# Fitting a helical minibinder to a DUF4183 domain

A protein surface made of short strands and loops poses an awkward chemical problem when it offers few charges and mostly small side chains. This site, on a DUF4183 domain-containing protein from Eubacteriales, mixes serines, asparagines and glycines with a little hydrophobic surface. A binder has to cover the greasy parts while satisfying polar groups that would otherwise bond to water.

The target sequence: MVREGDNKMALKLFKLAATAPAITDTNYYYTATAAITVASGASFQLSRTKWSTGSGGTPASFPAKSNGYYNLVVNGVLQQSVFYSVNTASNIHLLNPGTSSYTIPRSAPITLGLAKIDQNSVVIP

The starting binder, a 90-residue helical design: SEDVRRLLRLIRRIYRLARRALPPEWLEKVEKRLRSLEIKARSADPREFYQDADDFLPLVTVMIERADPALGPAAKRILDEANKIIEKNQ

The predicted pose of the binder on its target:
């Protein structure tokens, strides 16, 4: 025999919330005006004022990744996260924790992608 | 200022992790950067101090993580606290 209170309790306990992900992709663009050499054990600041949005303006800030991730692509090559840092209120840094220097050629395209994953709860009847 | 002193204490804390983790040649580079930061911390205008700290801290954190992964979380916690101070003063 299912008691009314047990049935209501069981329905609440067995209600499932499913997430339906929505992905928003935002890109920022930087063009190296001169070759950039980052020595072993050094960093290089990619000044915010030299970045552009897809609409051509300068970003006011770089958003926090929160429920997402960054991808940095330098001259067509995806960078490991240990080779850069993003500050939401300031500039992006190229980092070189490796043992040899590297050079980004003049006019090389640099793209920062931010993928945000928004999750909406859906109650399954 | 008080924020400059707080940030310098965090920089010294991450340096102590660097001493535990890094080989001598990397540590010498970190020590040179630390001495420069200490000089700039005494400046009447701290803008260079905050900029140089912002450049320094992510790099040394990654160096520590690569050299000794067990120290990575501690270095990241220091970096997170330091970033709050740096963002406040930009």
């Amino acid at each position: 025999m299912v008691r009314e209170g047990d049935n209501k309790m069981a329905l609440k306990l067995f209600k499932l919330a499913a997430t339906a992900p929505a992905i928003t992709d935002t890109n920022y663009y930087y063009t190296a005006t001169a070759a950039i050499t980052v020595a072993s054990g050094a960093s290089f600041q990619l000044s915010r004022t030299k970045w552009s949005t897809g609409s051509g303006g300068t970003p006011a800030s770089f958003p926090a990744k929160s429920n997402g991730y960054y991808n940095l692509v330098v001259n067509g090559v995806l960078q490991q996260s240990v080779f850069y840092s993003v500050n939401t209120a300031s500039n992006i840094h190229l980092l070189n924790p490796g043992t040899s220097s590297y050079t980004i050629p003049r006019s090389a395209p640099i793209t920062l992608g931010l993928a945000k994953i928004d999750q909406n709860s859906v109650v399954i009847p | 200022s008080e924020d400059v002193r707080r940030l310098l204490r965090l920089i010294r804390r991450i340096y102590r992790l660097a001493r535990r983790a890094l080989p001598p040649e990397w540590l010498e580079k970190v020590e040179k950067r630390l001495r420069s930061l200490e000089i700039k911390a005494r400046s009447a205008d701290p803008r260079e101090f905050y900029q140089d700290a912002d450049d320094f801290l992510p790099l040394v954190t990654v160096m520590i993580e690569r050299a000794d992964p067990a120290l990575g979380p501690a270095a990241k916690r220091i970096l997170d606290e330091a970033n709050k101070i740096i963002e406040k003063n930009q």

Every structure and binding outcome here is a computational judgment from a predicted interface, and none is measured. Each variant is built on the current lead, the best design so far, and compared with it.

## 1. Positions 29, 55 and 66

Does changing Lys29 to Met, Asp55 to Glu and Arg66 to Phe give a binder at least as good as the start? On the target, Lys29 grazes Ser40, Asp55 hydrogen-bonds to His93, and Arg66 rests against Pro97.

No, it is predicted to fall short. The variant cannot be placed reliably on the target, and no single change can take the blame.

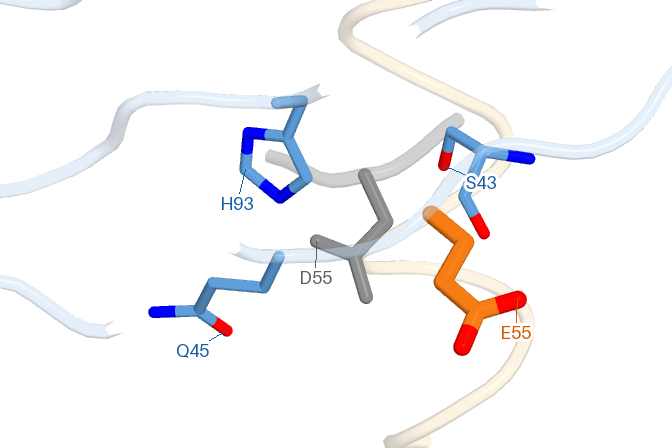
Asp55 to Glu near target Ser43, Gln45 and His93, with the old side chain gray, the new one orange and target residues blue. Dashes in these pictures mark polar contacts in a single prediction; a bond that most other predictions lack is treated as absent in the text.

## 2. Position 66

Would Arg66 to Trp on its own, replacing the side chain that lies against target Pro97, mature affinity?

No, predicted affinity erodes, and the binding arrangement becomes uncertain. Aromatic rings often stack well on proline, but a rigid indole may fit this spot less easily than flexible arginine.

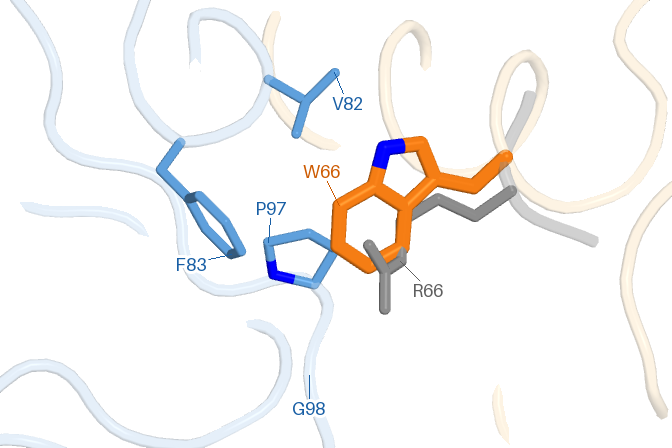
Arg66 to Trp near target Val82, Phe83, Pro97 and Gly98.

## 3. Positions 54, 59 and 87

Is binding poorer with Asp54 to Glu, Leu59 to Phe and Glu87 to Asp? Asp54 hydrogen-bonds to target Asn87, Leu59 covers target Gly41, Ala42 and Leu95, and Glu87 reaches target Thr88 and Ala89.

Yes, binding is predicted to weaken, with no dependable placement. Each change preserves chemical character but alters size, so fit may be the problem, though the effects cannot be separated.

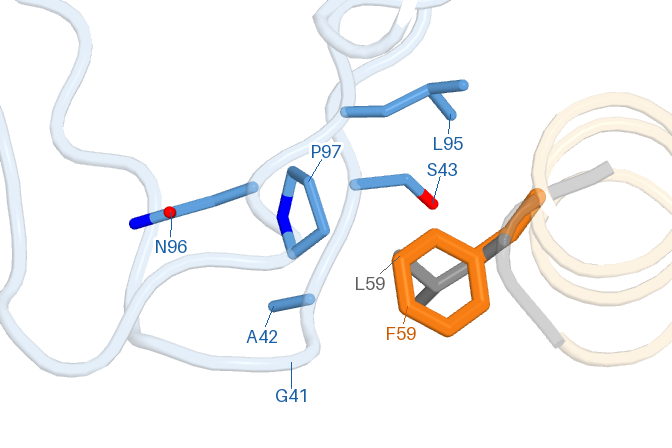
Leu59 to Phe near target Gly41, Ala42, Leu95 and Pro97.

## 4. Position 33

Arg33, on the binder's second helix, only brushes target Gly41. Does Arg33 to Lys measure up to the current lead?

Yes, and it is predicted to surpass it. Lys33 makes no lasting contact with the target, so the contacts do not explain the gain. This variant becomes the current lead.

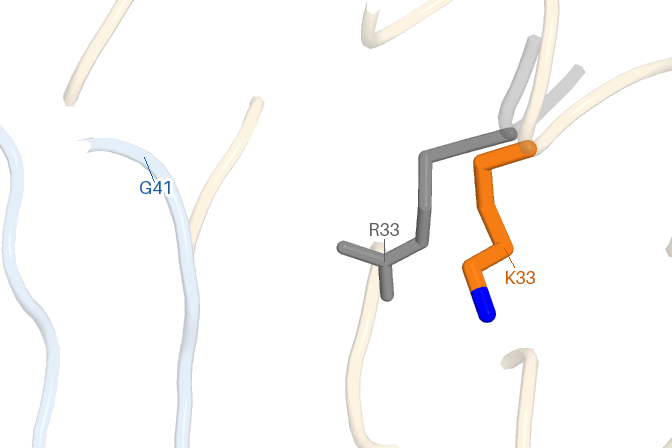
Arg33 to Lys near target Gly41.

## 5. Position 63

Met63, on the third helix, has no consistent partner on the target. Is Met63 to Arg an affinity-maturing change?

No, it lowers computed affinity and leaves the docking in doubt. Perhaps the new charge finds nothing to pair with in this arrangement.

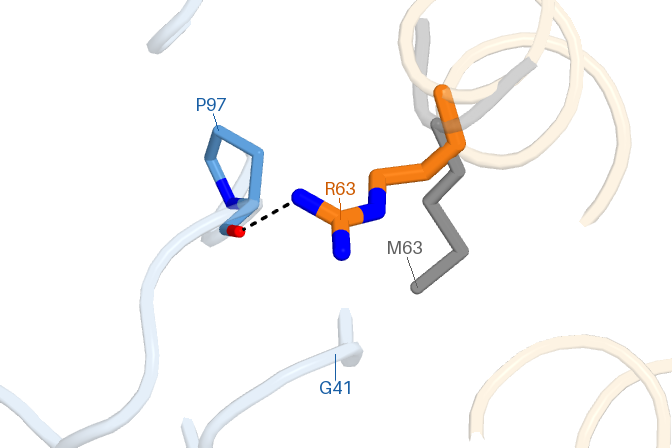
Met63 to Arg near target Gly41 and Pro97.

## 6. Position 66

In the current lead, Arg66 leans on target Pro97 and hydrogen-bonds to its backbone. Does Arg66 to Tyr weaken binding?

Yes, the prediction is weaker, without a convincing bound structure. Together with the tryptophan result, this suggests that a ring is a poor substitute for arginine's reach and hydrogen bonding here.

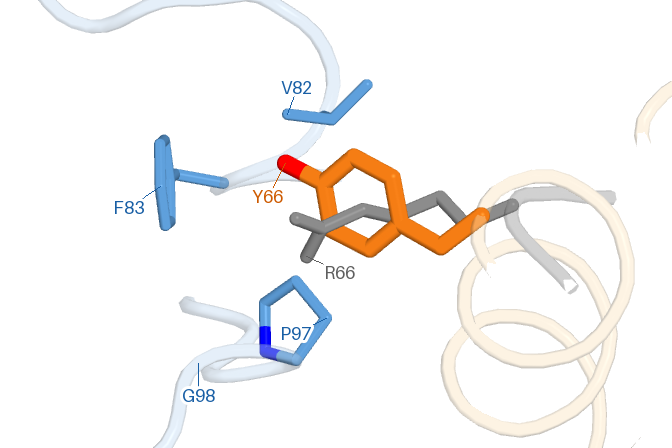
Arg66 to Tyr near target Val82, Phe83, Pro97 and Gly98.

## 7. Position 87

The binder's Glu87, on the fourth helix, now sits against target Ala89. Does Glu87 to Leu hold its own?

Yes, it is predicted to roughly match the current lead, which stays in place. Leucine keeps the Ala89 contact, suggesting that it needs no charge. Elsewhere, the binder's Asp54 loses its bond to target Asn87, and its Pro58 leaves target Leu95.

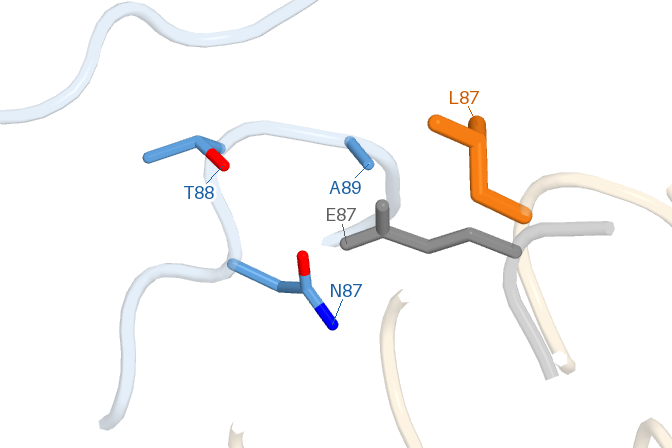
Glu87 to Leu near target Asn87, Thr88 and Ala89.

## 8. Position 54

Asp54 hydrogen-bonds to target Asn87 and Asn91. Would Asp54 to Thr improve affinity?

No, predicted affinity drops sharply, and no trustworthy complex emerges. A carboxylate can accept hydrogen bonds from two amides at once, a job that threonine's lone hydroxyl probably cannot do as well.

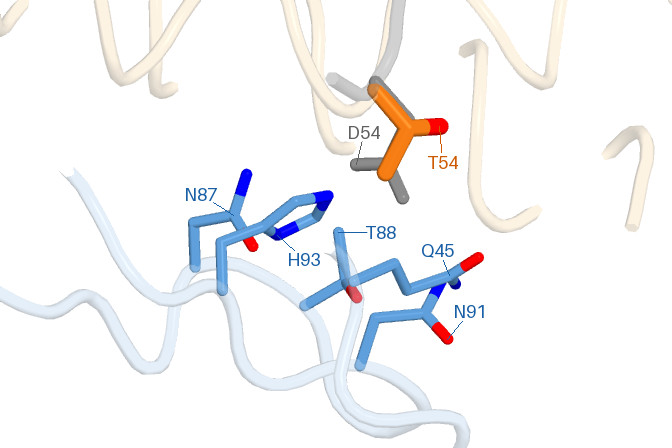
Asp54 to Thr, laid onto the earlier design's pose, near target Asn87, Asn91 and His93.

## 9. Position 54

Does Asp54 to Gly, which removes the side chain linking those two target asparagines, make a poorer binder?

Yes, a far poorer one by prediction, with its position on the target unresolved. Glycine may loosen the helix, but the simplest explanation shared with threonine is the missing carboxylate.

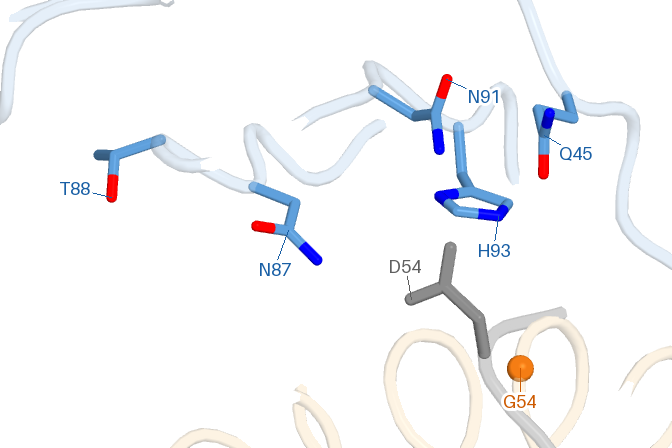
Asp54 to Gly near target Asn87, Asn91 and His93.

## 10. Positions 51, 58 and 63

Can Gln51 to Leu, Pro58 to Lys and Met63 to Arg together equal the current lead? Gln51 hydrogen-bonds to target Gln45, Pro58 touches target Ser85, Asn87 and Leu95, and Met63 has no regular contact.

Yes, they are predicted to beat it by a wide margin, and all three carry forward. The binder shifts on the target. Leu51 settles against target Asn87 and His93, while Arg63 meets target Pro97 and bonds to its backbone. Lys58 lies along target Val82 and Leu95 and hydrogen-bonds to the backbone of Ser81 and Tyr84. The binder's Asp55 gains target Ser85 and Leu95, while its Asp54 releases both asparagines.

Lysine seems well suited, with a greasy stem for the hydrophobic patch and an amine for backbone carbonyls. Still, this variant cannot apportion the credit. Arg63 was unfavorable alone, so its effect may depend on its neighbors.

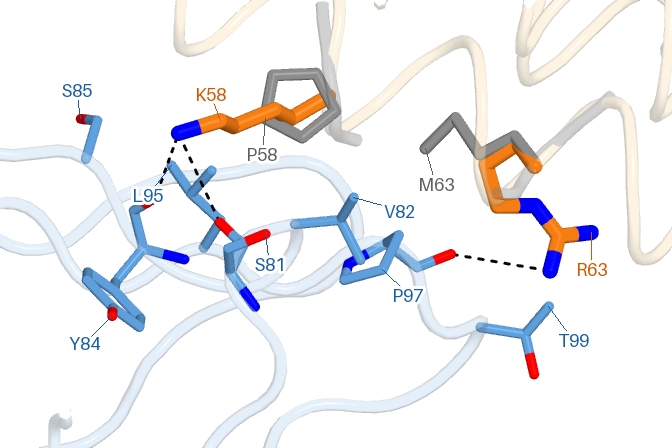
Pro58 to Lys and Met63 to Arg near target Ser81, Val82, Tyr84, Leu95 and Pro97, with the old binder laid onto the new pose.

## 11. Position 58

Lys58 crosses target Val82 and Leu95 to reach the Ser81 and Tyr84 backbone. Would Lys58 to Asn raise affinity?

No, computed affinity falls steeply, and the binder has no clear seat. Asparagine can donate hydrogen bonds, but it is uncharged and probably too short to reach those carbonyls.

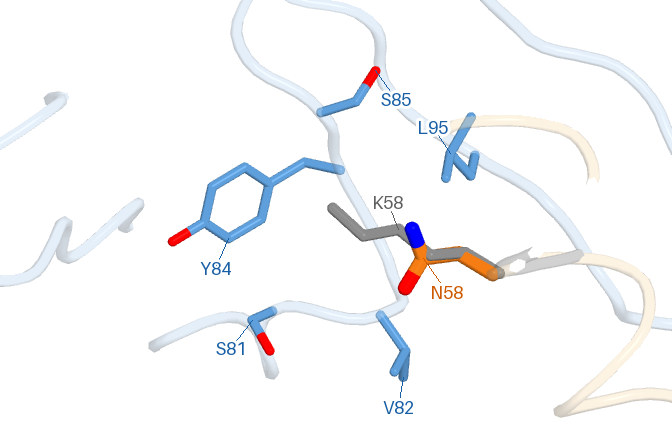
Lys58 to Asn, laid onto the earlier design's pose, near target Ser81, Val82, Tyr84 and Leu95.

## 12. Position 58

Does Lys58 to Ile, a purely hydrophobic replacement beside target Val82 and Leu95, cost binding strength?

Yes, the predicted cost is large, and the placement is unreliable. Isoleucine has no side-chain donor for the target backbone, which suggests that hydrophobic contact alone is insufficient.

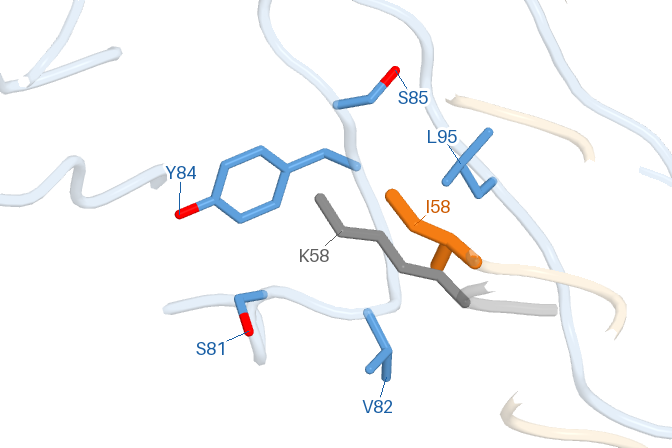
Lys58 to Ile near target Ser81, Val82, Tyr84 and Leu95.

## 13. Position 33

Since the shift, Lys33 has been hydrogen-bonding to the backbone of target Gly41. Is Lys33 to Arg, restoring the original residue, at least as good?

Yes, it is predicted to be better, and it becomes the current lead. Arginine keeps that bond and adds one to target Ser43. The binder's Trp26 and Lys29 gain bonds to target Ser40, though its Arg63 lies less snugly on Pro97.

Arginine's branched tip can serve two partners. Lysine was preferred earlier, so that advantage probably depends on the shifted pose bringing both within reach.

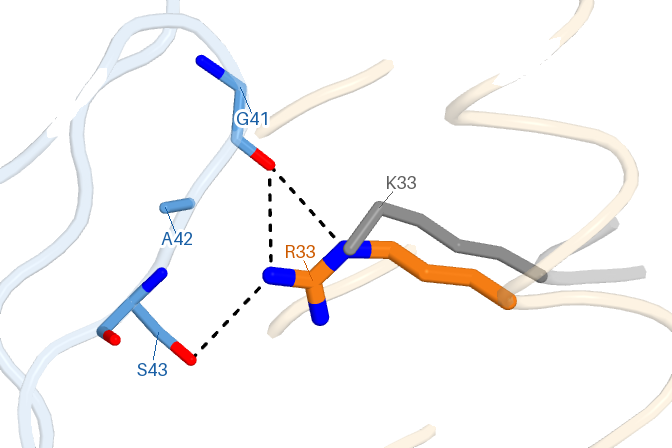
Lys33 to Arg near target Gly41, Ala42 and Ser43.

## 14. Position 62

Val62 nestles against target Val82 and Pro97. Does Val62 to Met count as affinity maturation?

No, modelled affinity declines. Methionine keeps both contacts, but the binder's Trp26 and Lys29 lose hydrogen bonds to target Ser40, and its Arg33 loses target Ser43. The longer side chain may nudge the second helix out of position.

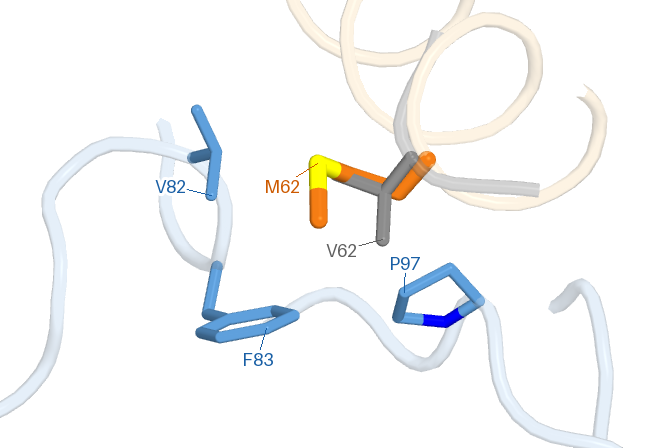
Val62 to Met near target Val82, Phe83 and Pro97.

## 15. Position 47

Arg47 hydrogen-bonds to target Asn87 through its own backbone. Does Arg47 to Gly bind more poorly?

No, predicted binding is comparable, and the current lead stands. Gly47 only skims that asparagine, and the binder's Arg33 loses its bond to target Ser43. The arginine side chain at 47 appears to contribute little.

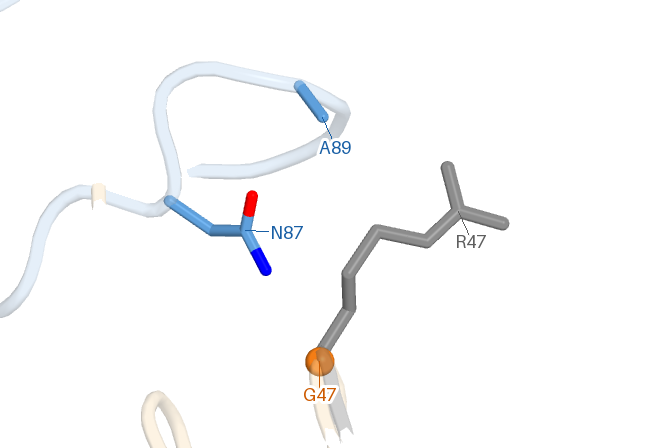
Arg47 to Gly near target Asn87 and Ala89.

## 16. Position 26

Trp26 hydrogen-bonds to target Ser40 and covers Gly41 and Pro97. Does Trp26 to Glu keep pace with the current lead?

No, it is expected to bind less well. Glu26 makes no persistent contact, and the binder's Lys29 and Arg33 lose bonds to target Ser40 and Gly41. The broad indole probably steadies this region in a way that a flexible acid cannot.

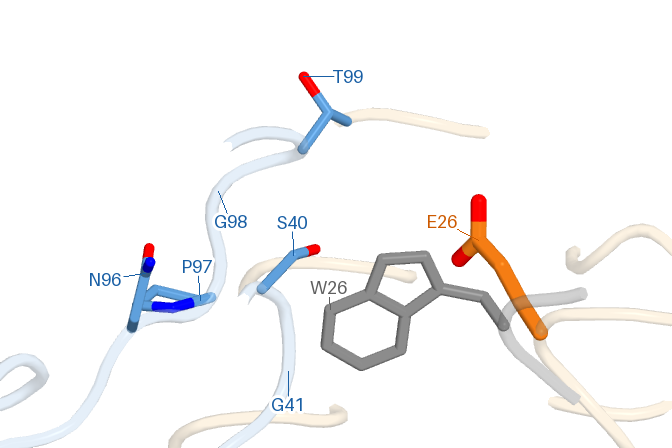
Trp26 to Glu near target Ser40, Gly41, Pro97 and Gly98.

## 17. Position 58

Would Lys58 to Thr, offering a hydroxyl where the amine meets the target's Ser81 and Tyr84 backbone, enhance affinity?

No, predicted affinity erodes badly, with no settled binding mode. Like asparagine, threonine is polar but presumably lacks the necessary reach and charge.

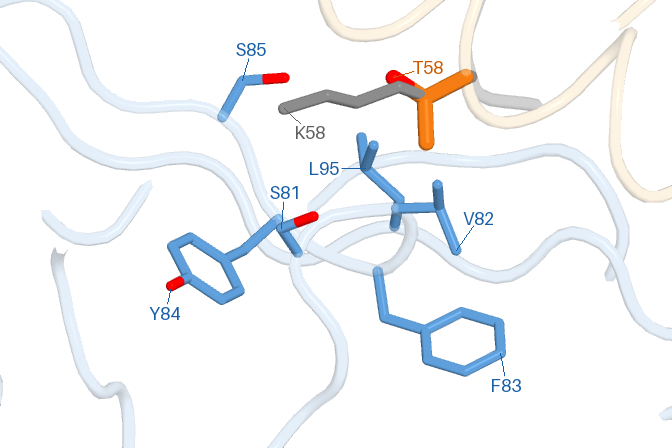
Lys58 to Thr, laid onto the earlier design's pose, near target Ser81, Val82, Tyr84 and Leu95.

## 18. Position 58

Is binding weaker with Lys58 to Pro, which returns the starting residue to the spot beside target Val82 and Leu95?

Yes, it is predicted to be far weaker, and the complex is poorly defined. Proline cannot donate hydrogen bonds and may strain the helix. Since Leu51 and Arg63 remain, this reversal shows that their predicted success depends on lysine's presence in place of proline.

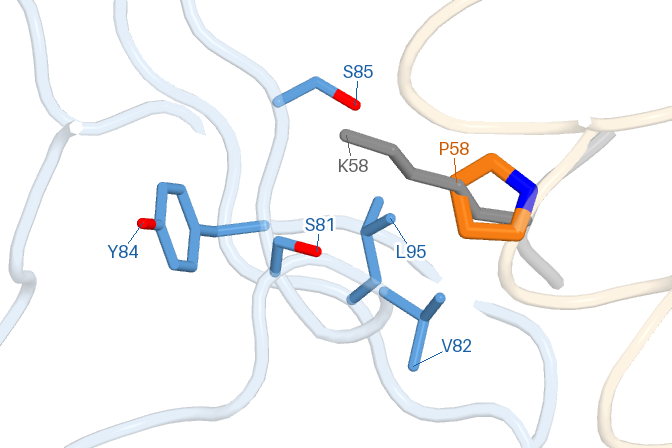
Lys58 to Pro, laid onto the earlier design's pose, near target Ser81, Val82, Tyr84 and Leu95.

## What this target wants

The best design overall is variant 13, which differs from the start by Gln51 to Leu, Pro58 to Lys and Met63 to Arg. It is predicted to bind far better than the start, through a confidently modelled interface.

Its sequence: SEDVRRLLRLIRRIYRLARRALPPEWLEKVEKRLRSLEIKARSADPREFYLDADDFLKLVTVRIERADPALGPAAKRILDEANKIIEKNQ

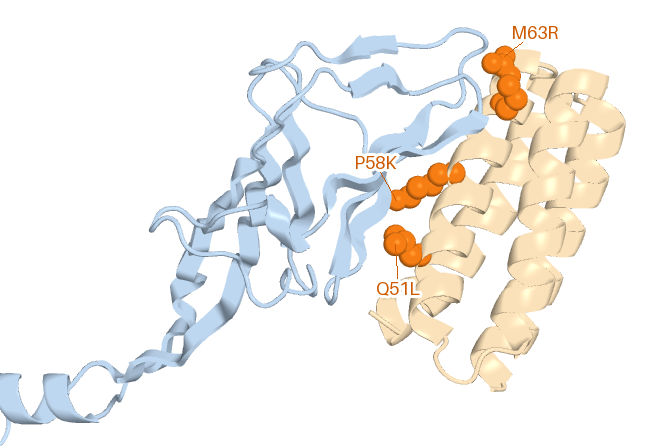
The final complex, with the target pale blue, the binder pale orange and side chains that differ from the start as orange spheres.

Above all, the predictions favor a long, positively charged donor at binder position 58, crossing target Val82 and Leu95 to reach the Ser81 and Tyr84 backbone. Around that lysine, Leu59 and a compact Val62 cover the target's hydrophobic patch, while Arg63 bonds to its Pro97 backbone. Leu51 rests on target Ser85, Asn87 and His93. Asp54 and Asp55 both bond to target Ser85, and Asp55 also to His93. The individual contributions of positions 51, 55, 59 and 63 to this final interface remain untested.

On the second helix, the predictions favor aromatic Trp26 and hydrogen-bond donors at 29 and 33 for target Ser40, Gly41 and Ser43. Position 47 looks tolerant. So did 87 before the shift, although Glu87 now forms a salt bridge with target Lys65.

They disfavor short or purely hydrophobic residues at 58, a longer side chain at 62 and an acid at 26. In the earlier pose, they also disfavor aromatics at 66 and removing the carboxylate at 54. As position 33 shows, such preferences are worth retesting whenever the binder moves.